# Shaping a nanobody against a thioredoxin-like protein

Our target was a thioredoxin-like fold domain-containing protein from a Chloroflexota bacterium.

Target sequence: MLLEIYVQDGCFGCERSFELAERAREAFPEMRVEIVDIRSEDGVYRSQVAATPTYILDGEIISLGNPSPSELEAMLAMRAIRETR

Starting nanobody, numbered sequentially along its chain: QVQLQESGGGLVQAGGSLRLSCAASGRNSTIKKAAWFRQTPGKEREFVAAINVIDGPTLYADSVKGRLTISRGNAKNTVSLQMNVLKPDDTAVYYCAAPLDFSPNAPIYWGQGTQVTVSS

Folding the sequences together gives this model.
Amino acid sequence: MLLEIYVQDGCFGCERSFELAERAREAFPEMRVEIVDIRSEDGVYRSQVAATPTYILDGEIISLGNPSPSELEAMLAMRAIRETR
Amino acid sequence: QVQLQESGGGLVQAGGSLRLSCAASGRNSTIKKAAWFRQTPGKEREFVAAINVIDGPTLYADSVKGRLTISRGNAKNTVSLQMNVLKPDDTAVYYCAAPLDFSPNAPIYWGQGTQVTVSS
């Protein structure tokens, strides 16, 4: 499970996004959390991103802008148990 | 109207047990996935446990592994949280959360919460 958080320099709210990334790592240690600069070529799904911050979980946009910490963790928890055997 | 309702909270001594329940009601309100969160005053809600009721997979926060068990409830369309070996640090309001529509991007609904108080 991969969470990508797309950010850029001068982005309002992106400081909160770093905090949310750390909370997500603490809550879900087995999940990969990546902070991706929107101008970087390293982002797997960067072609889908038009604004920052944008949260992408396994290729699906789950938030445009920062969610609350509990909303983010709920979305991550529901996806973590989505897998069938 | 879709609603989630928690029950089973209360006051218990350290080392004791409680069983929380979460029931969904309303049209098209079948629980397929659910999670429990908890919140102490002055802190953000924190994840406790999640279940996929259809396939059975579960996920637990490290702080509760081995003590809390999420499962399908006994009543129709319910999920339960069995809480054993309770500690004062488990004192919190416990919230149930679930996506209650069948759409892939269904919004997550939250209950009003139930208080659990663990005294030493």
């Amino acid at each position: 499970m991969l969470l990508e958080i797309y950010v850029q320099d001068g982005c309002f709210g992106c400081e909160r996004s770093f905090e949310l990334a750390e909370r997500a790592r603490e809550a879900f240690p087995e999940m990969r959390v990546e902070i991706v600069d929107i101008r970087s070529e390293d982002g797997v799904y960067r072609s889908q991103v038009a604004a920052t911050p944008t949260y992408i979980l396994d290729g699906e946009i789950i938030s445009l802008g920062n969610p609350s910490p509990s909303e983010l963790e709920a979305m991550l928890a529901m996806r973590a148990i989505r897998e069938t055997r | 109207q879709v609603q989630l309702q928690e029950s089973g909270g209360g006051l218990v001594q350290a080392g004791g047990s409680l069983r929380l329940s979460c029931a969904a009601s309303g049209r098209n309100s079948t629980i397929k996935k659910a999670a429990w969160f908890r919140q102490t005053p002055g802190k953000e809600r924190e994840f406790v446990a999640a279940i996929n009721v259809i396939d059975g997979p579960t996920l637990y926060a490290d702080s509760v592994k081995g003590r809390l068990t999420i499962s399908r409830g006994n009543a129709k369309n319910t999920v339960s949280l069995q809480m054993n070996v309770l500690k004062p640090d488990d004192t919190a309001v416990y919230y149930c959360a679930a996506p209650l529509d069948f759409s892939p991007n269904a919004p997550i609904y939250w209950g009003q919460g139930t208080q659990v108080t663990v005294s030493s």

Every structure and every effect on binding here came from a computational prediction, and none was measured.

## L59→E + A98→F + I108→T

In this variant, the predicted interaction with the target was weakened. Binder L59 had rested against target F28, and binder I108 against target A74 and M75, while binder A98 had grazed target M78. The variant could not be placed reliably. Polar groups may have suited those greasy contacts poorly, or phenylalanine may have lacked room. The starting nanobody remained our working design.

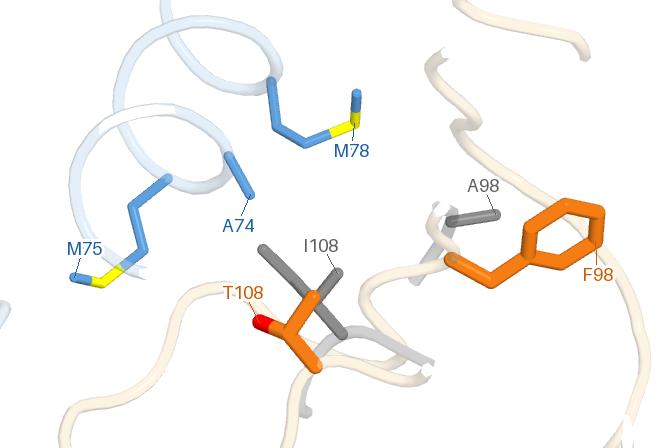
I108→T and A98→F, with old side chains in gray, new ones in orange, and target A74, M75 and M78 in blue. Dashes in these pictures mark polar contacts in a single prediction; a bond that most other predictions lack is treated as absent in the text.

## K33→L + I51→V + L59→F + P104→Y

As a result of these substitutions, predicted affinity decreased. Binder K33 had lain against target I81 and R82 and hydrogen-bonded to the backbone of target M78. Leucine removed a positive charge near target R82, but its side chain could not donate that bond. No dependable binding mode emerged, so the cause stayed open.

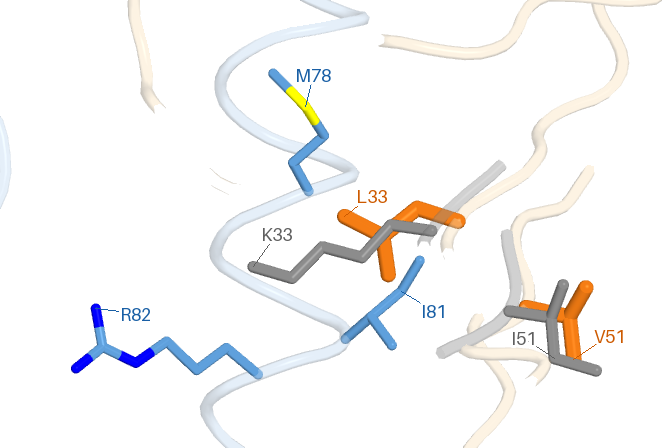
K33→L and I51→V beside target M78, I81 and R82.

## N52→L + G56→F + P57→L

Relative to the working design, this CDR2 set was predicted to be detrimental to binding. Binder N52 had touched target I81 and hydrogen-bonded to its backbone, whereas binder G56 and P57 had made little or no contact. The variant's position was uncertain, but losing the asparagine amide was one plausible cost.

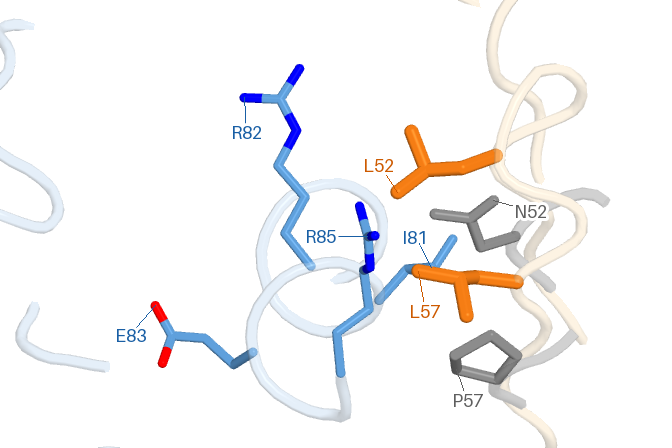
N52→L and P57→L near target I81, R82, E83 and R85.

## K33→F + A50→M + N52→G

This mutant was expected to bind less avidly than the working design. All the original residues had met target I81, and binder K33 and N52 had also bonded to the target's backbone. No convincing complex formed, perhaps because the variant added bulk while removing hydrogen-bonding side chains.

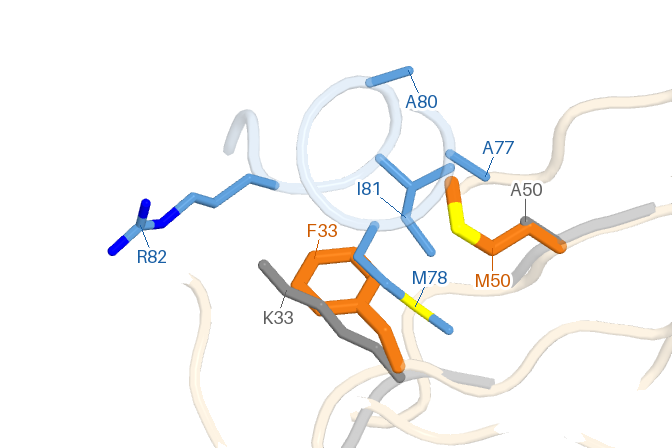
K33→F and A50→M, laid onto the earlier design's pose, near target A77, M78 and I81.

## D55→N + P57→R + L100→T + P104→D

With these substitutions, the modelled binder may well have bound more avidly. Where their predecessors had only brushed the target, binder N55 hydrogen-bonded to the backbone of target E83, and binder R57 bonded to that of target A80 while lying against target I81. Binder D104 formed a salt bridge with target R79 and touched target R82. Binder position 100 still made no lasting contact.

Elsewhere, binder N105 gained a hydrogen bond to target E60, and binder K33 lost its backbone bond. Better charge matching and the new hydrogen bonds probably helped, though no substitution was tested alone. This became the working design.

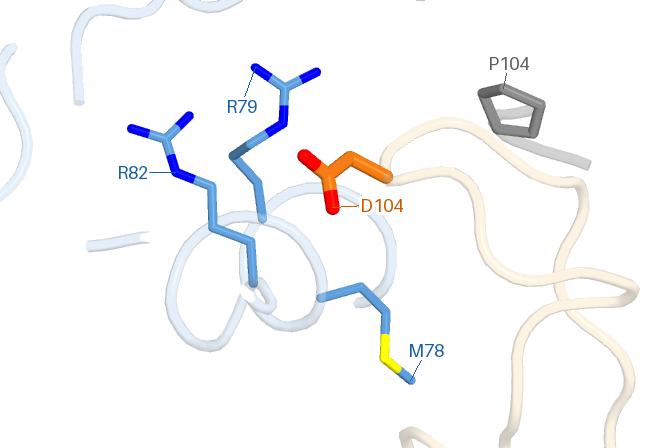
P104→D, with the old binder laid onto the new pose, beside target M78, R79 and R82.

## P99→L + D104→L

In this variant, the computed interaction was weakened. Binder position 99 still touched target M78. Binder L104 lay against target E60 and R79, but could not keep the salt bridge, and hydrogen bonds from binder R57 and N105 also disappeared. Leucine seemed a poor partner for that charged patch.

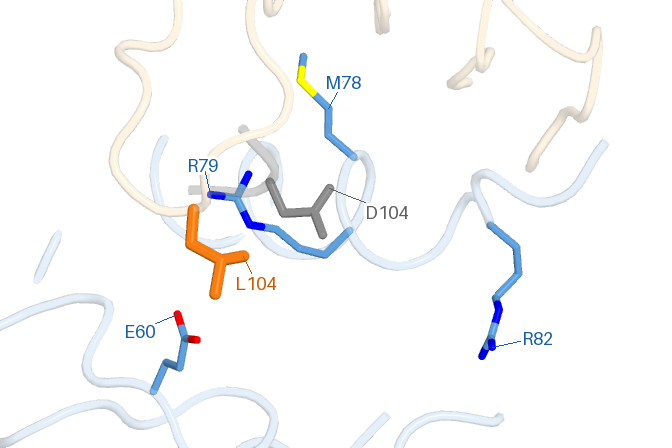
D104→L among target E60, M78, R79 and R82.

## A35→R + N52→F + A97→L + N105→H

As a result of this set, predicted affinity fell sharply, and no trustworthy arrangement was found. Binder N52 had hydrogen-bonded to the backbone of target I81, and binder N105 to target E60 and R79. Both alanines had sat just within reach of target M78, so crowding there may have compounded the loss of polar contacts.

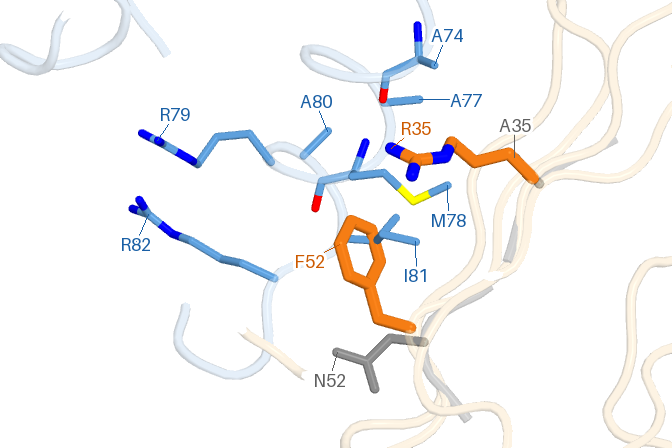
N52→F and A35→R, laid onto the earlier design's pose, near target A74, M78 and I81.

## N55→Y + L59→Y

Relative to the working design, this pair was predicted to be neutral for binding. Binder Y55 touched and hydrogen-bonded to target E83, replacing asparagine's bond to the backbone. Binder Y59 kept the contact with target F28 and reached target A80. Both rings were apparently tolerated, but the extra contact brought no clear gain, and neither was kept.

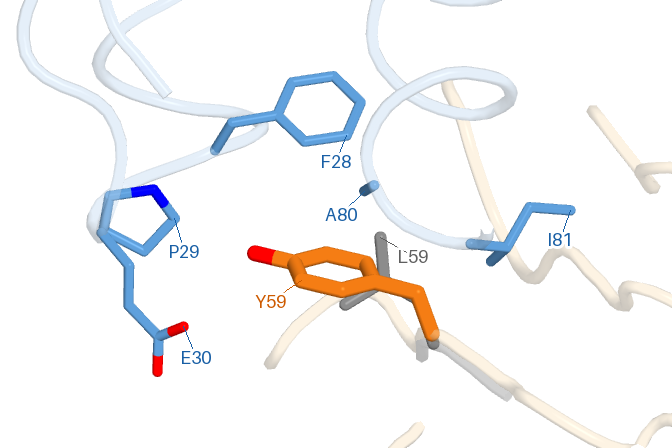
L59→Y near target F28, P29, A80 and I81.

## I54→R + N55→D + F102→Y + D104→P

This mutant was expected to bind less avidly than the working design. Binder D55 put a negative charge beside target E83, where asparagine had made a hydrogen bond. Binder P104 touched target E60 but gave up the salt bridge to target R79. Binder positions 54 and 102 made little or no contact either way, so the reversions were the likelier cause.

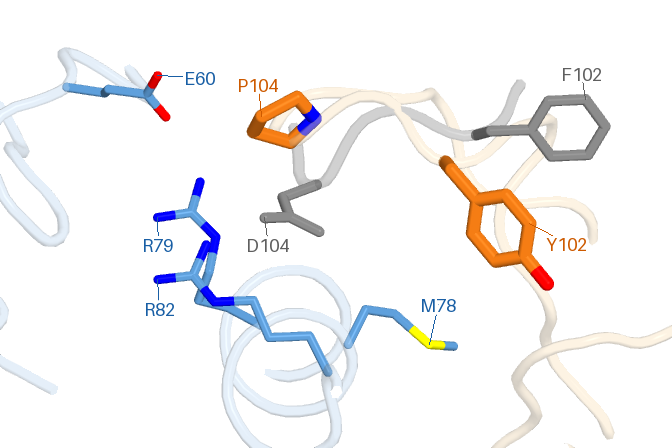
D104→P and F102→Y with target E60, M78, R79 and R82.

## K32→H + P99→T

With this pair, the prediction was that the binder might well bind more avidly. Binder H32 hydrogen-bonded to target E83, where lysine had found no stable partner, and binder T99 preserved proline's contact with target M78. Binder N52 also gained a bond to target E83, and binder K33 settled against target M78 and R82. The benefit may have been spread across this network. We carried both substitutions into the working design.

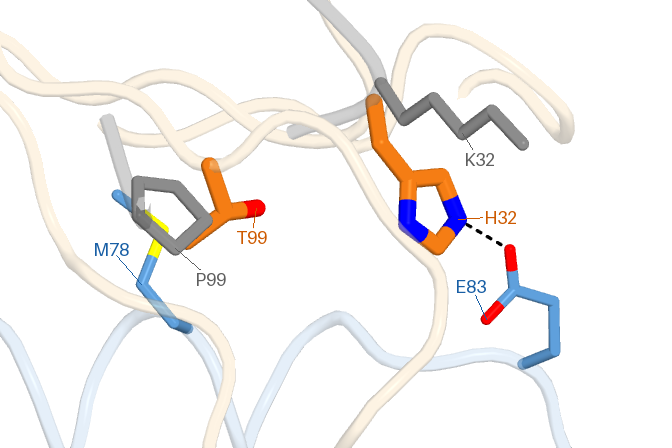
P99→T and K32→H with target M78 and E83.

## K33→Y + A97→E + D104→T

In this variant, the predicted interaction was greatly weakened. Binder K33 had lain across target M78, I81 and R82, and binder D104 had by now paired with target R82. The variant had no reliable placement, so we could only suspect the bulky tyrosine, the lost salt bridge, or the new charge at binder position 97 near hydrophobic target M78.

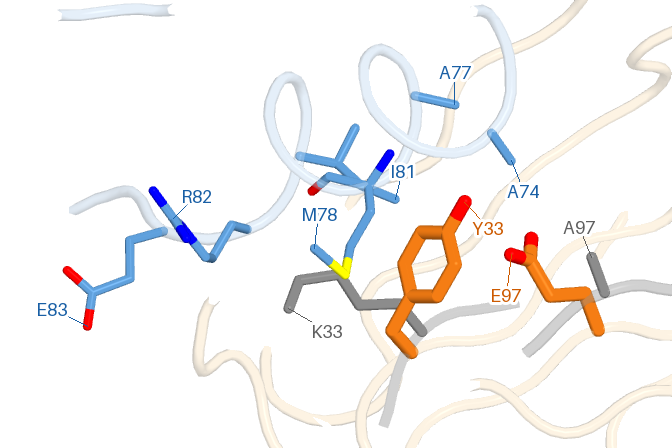
K33→Y and A97→E near target A74, M78, I81 and R82.

## I51→Y + N52→Y

As a result of these tyrosines, computed affinity dropped steeply. Binder position 51 still only skimmed target I81. Binder Y52 leaned on target I81 and R82, but lacked asparagine's hydrogen bonds to the target's I81 backbone and E83. Binder H32 lost its bond to target E83 too. New contacts elsewhere apparently could not make up for that network.

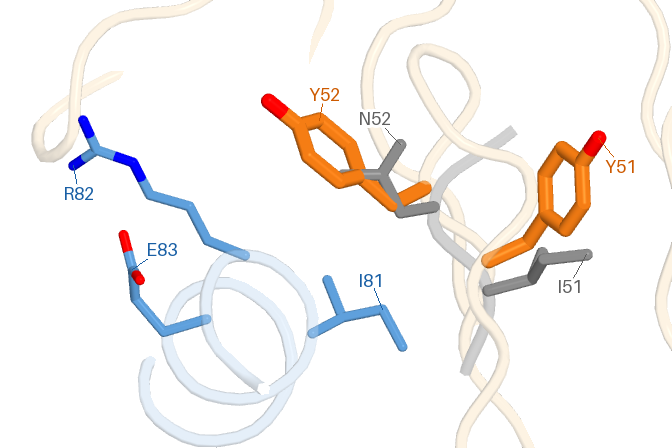
N52→Y and I51→Y beside target I81, R82 and E83.

## R57→K + T99→G

Relative to the working design, this pair was predicted to be highly detrimental. Binder K57 kept the hydrogen bond to the target backbone at A80 but lost the one at R82, which arginine's broad guanidinium group had reached. Binder G99 had no side chain to set against target M78. Contacts from binder H32 and K33 also fell away, suggesting a wider loosening.

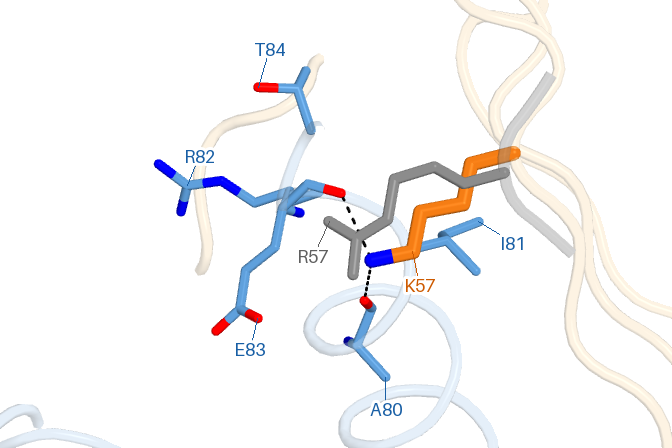
R57→K beside target A80, I81, R82, E83 and T84.

## D101→G + S103→E + N105→Y

This mutant was expected to bind more avidly than the working design. Binder N105 had by then been only faintly in touch with target E60 and R79. Tyrosine spread against target L57, E60, I62 and R79 and hydrogen-bonded to the backbone of target L57, a natural role for a ring tipped with a hydroxyl. Binder positions 101 and 103 made no persistent contact before or after, though they could have influenced the loop's shape. The whole set joined the working design.

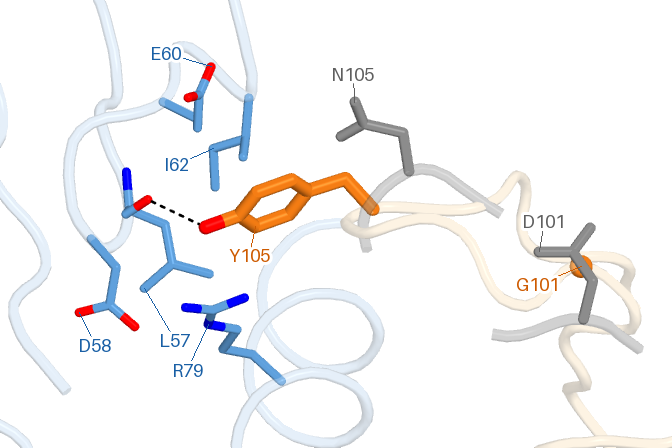
N105→Y and D101→G with target L57, E60, I62 and R79.

## N55→E + L59→F + F102→D + Y105→W

With this set, the modelled binder may well have bound far less avidly. Binder W105 hydrogen-bonded to target E60 and retained much of tyrosine's footprint, but lost target L57 entirely. Binder E55 pressed closer to target E83 than asparagine had, and binder D102 sat at its edge, so repulsion may have contributed. Binder F59 still met target F28, while binder F47 lost that contact.

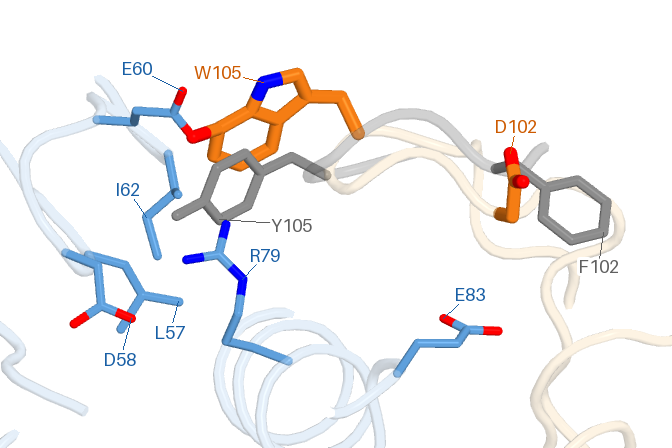
Y105→W and F102→D with target L57, E60, I62, R79 and E83.

## T100→V + Y105→N

In this variant, the predicted interaction was weakened. Binder position 100 stayed out of steady contact. Binder N105 merely grazed target E60, surrendering tyrosine's broad contact and backbone bond, and binder D104 switched its salt bridge from target R79 to R82. This supported a role for the tyrosine without isolating it, and the working design stood.

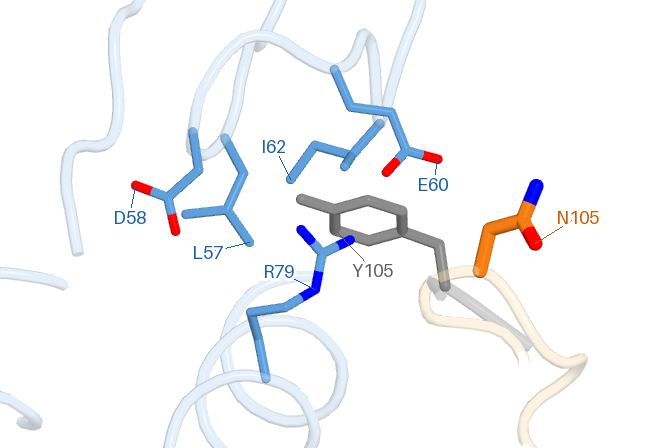
Y105→N near target L57, E60, I62 and R79.

## The resulting design

The best design combined K32→H + D55→N + P57→R + P99→T + L100→T + D101→G + S103→E + P104→D + N105→Y. It was predicted to bind far better than the starting nanobody, with a confidently modelled interface.

Final sequence: QVQLQESGGGLVQAGGSLRLSCAASGRNSTIHKAAWFRQTPGKEREFVAAINVINGRTLYADSVKGRLTISRGNAKNTVSLQMNVLKPDDTAVYYCAATTGFEDYAPIYWGQGTQVTVSS

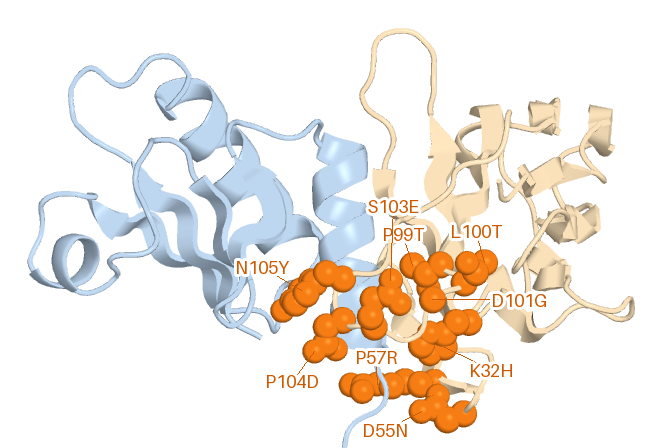
The whole final complex, with the target in pale blue, the binder in pale orange, and side chains that differ from the start as orange spheres.

## What this target wanted from a binder

The predictions favored a largely hydrophobic face against the target's C-terminal helix. Binder framework residues F37, F47 and W110, which were never varied, covered target S70, E73, A74 and A77. Binder T99 and I108 met target M78, binder K33 and A50 met target I81, and binder L59 met target F28.

Around that face, they favored side chains able to hydrogen-bond to the target's backbone: the binder's compact amide at 52, arginine at 57 and tyrosine at 105. They also favored designs with binder histidine 32 facing target E83 and binder aspartate 104 facing target R79 or R82.

They disfavored variants that replaced binder K33 or N52 with hydrophobic or aromatic residues, enlarged the binder's alanines near target M78 and I81, removed the charge at binder position 104, or brought acidic side chains near target E83. Glycine and leucine at binder position 99 also appeared only in poorer variants. Because substitutions always came in groups, each of these preferences remained an inference.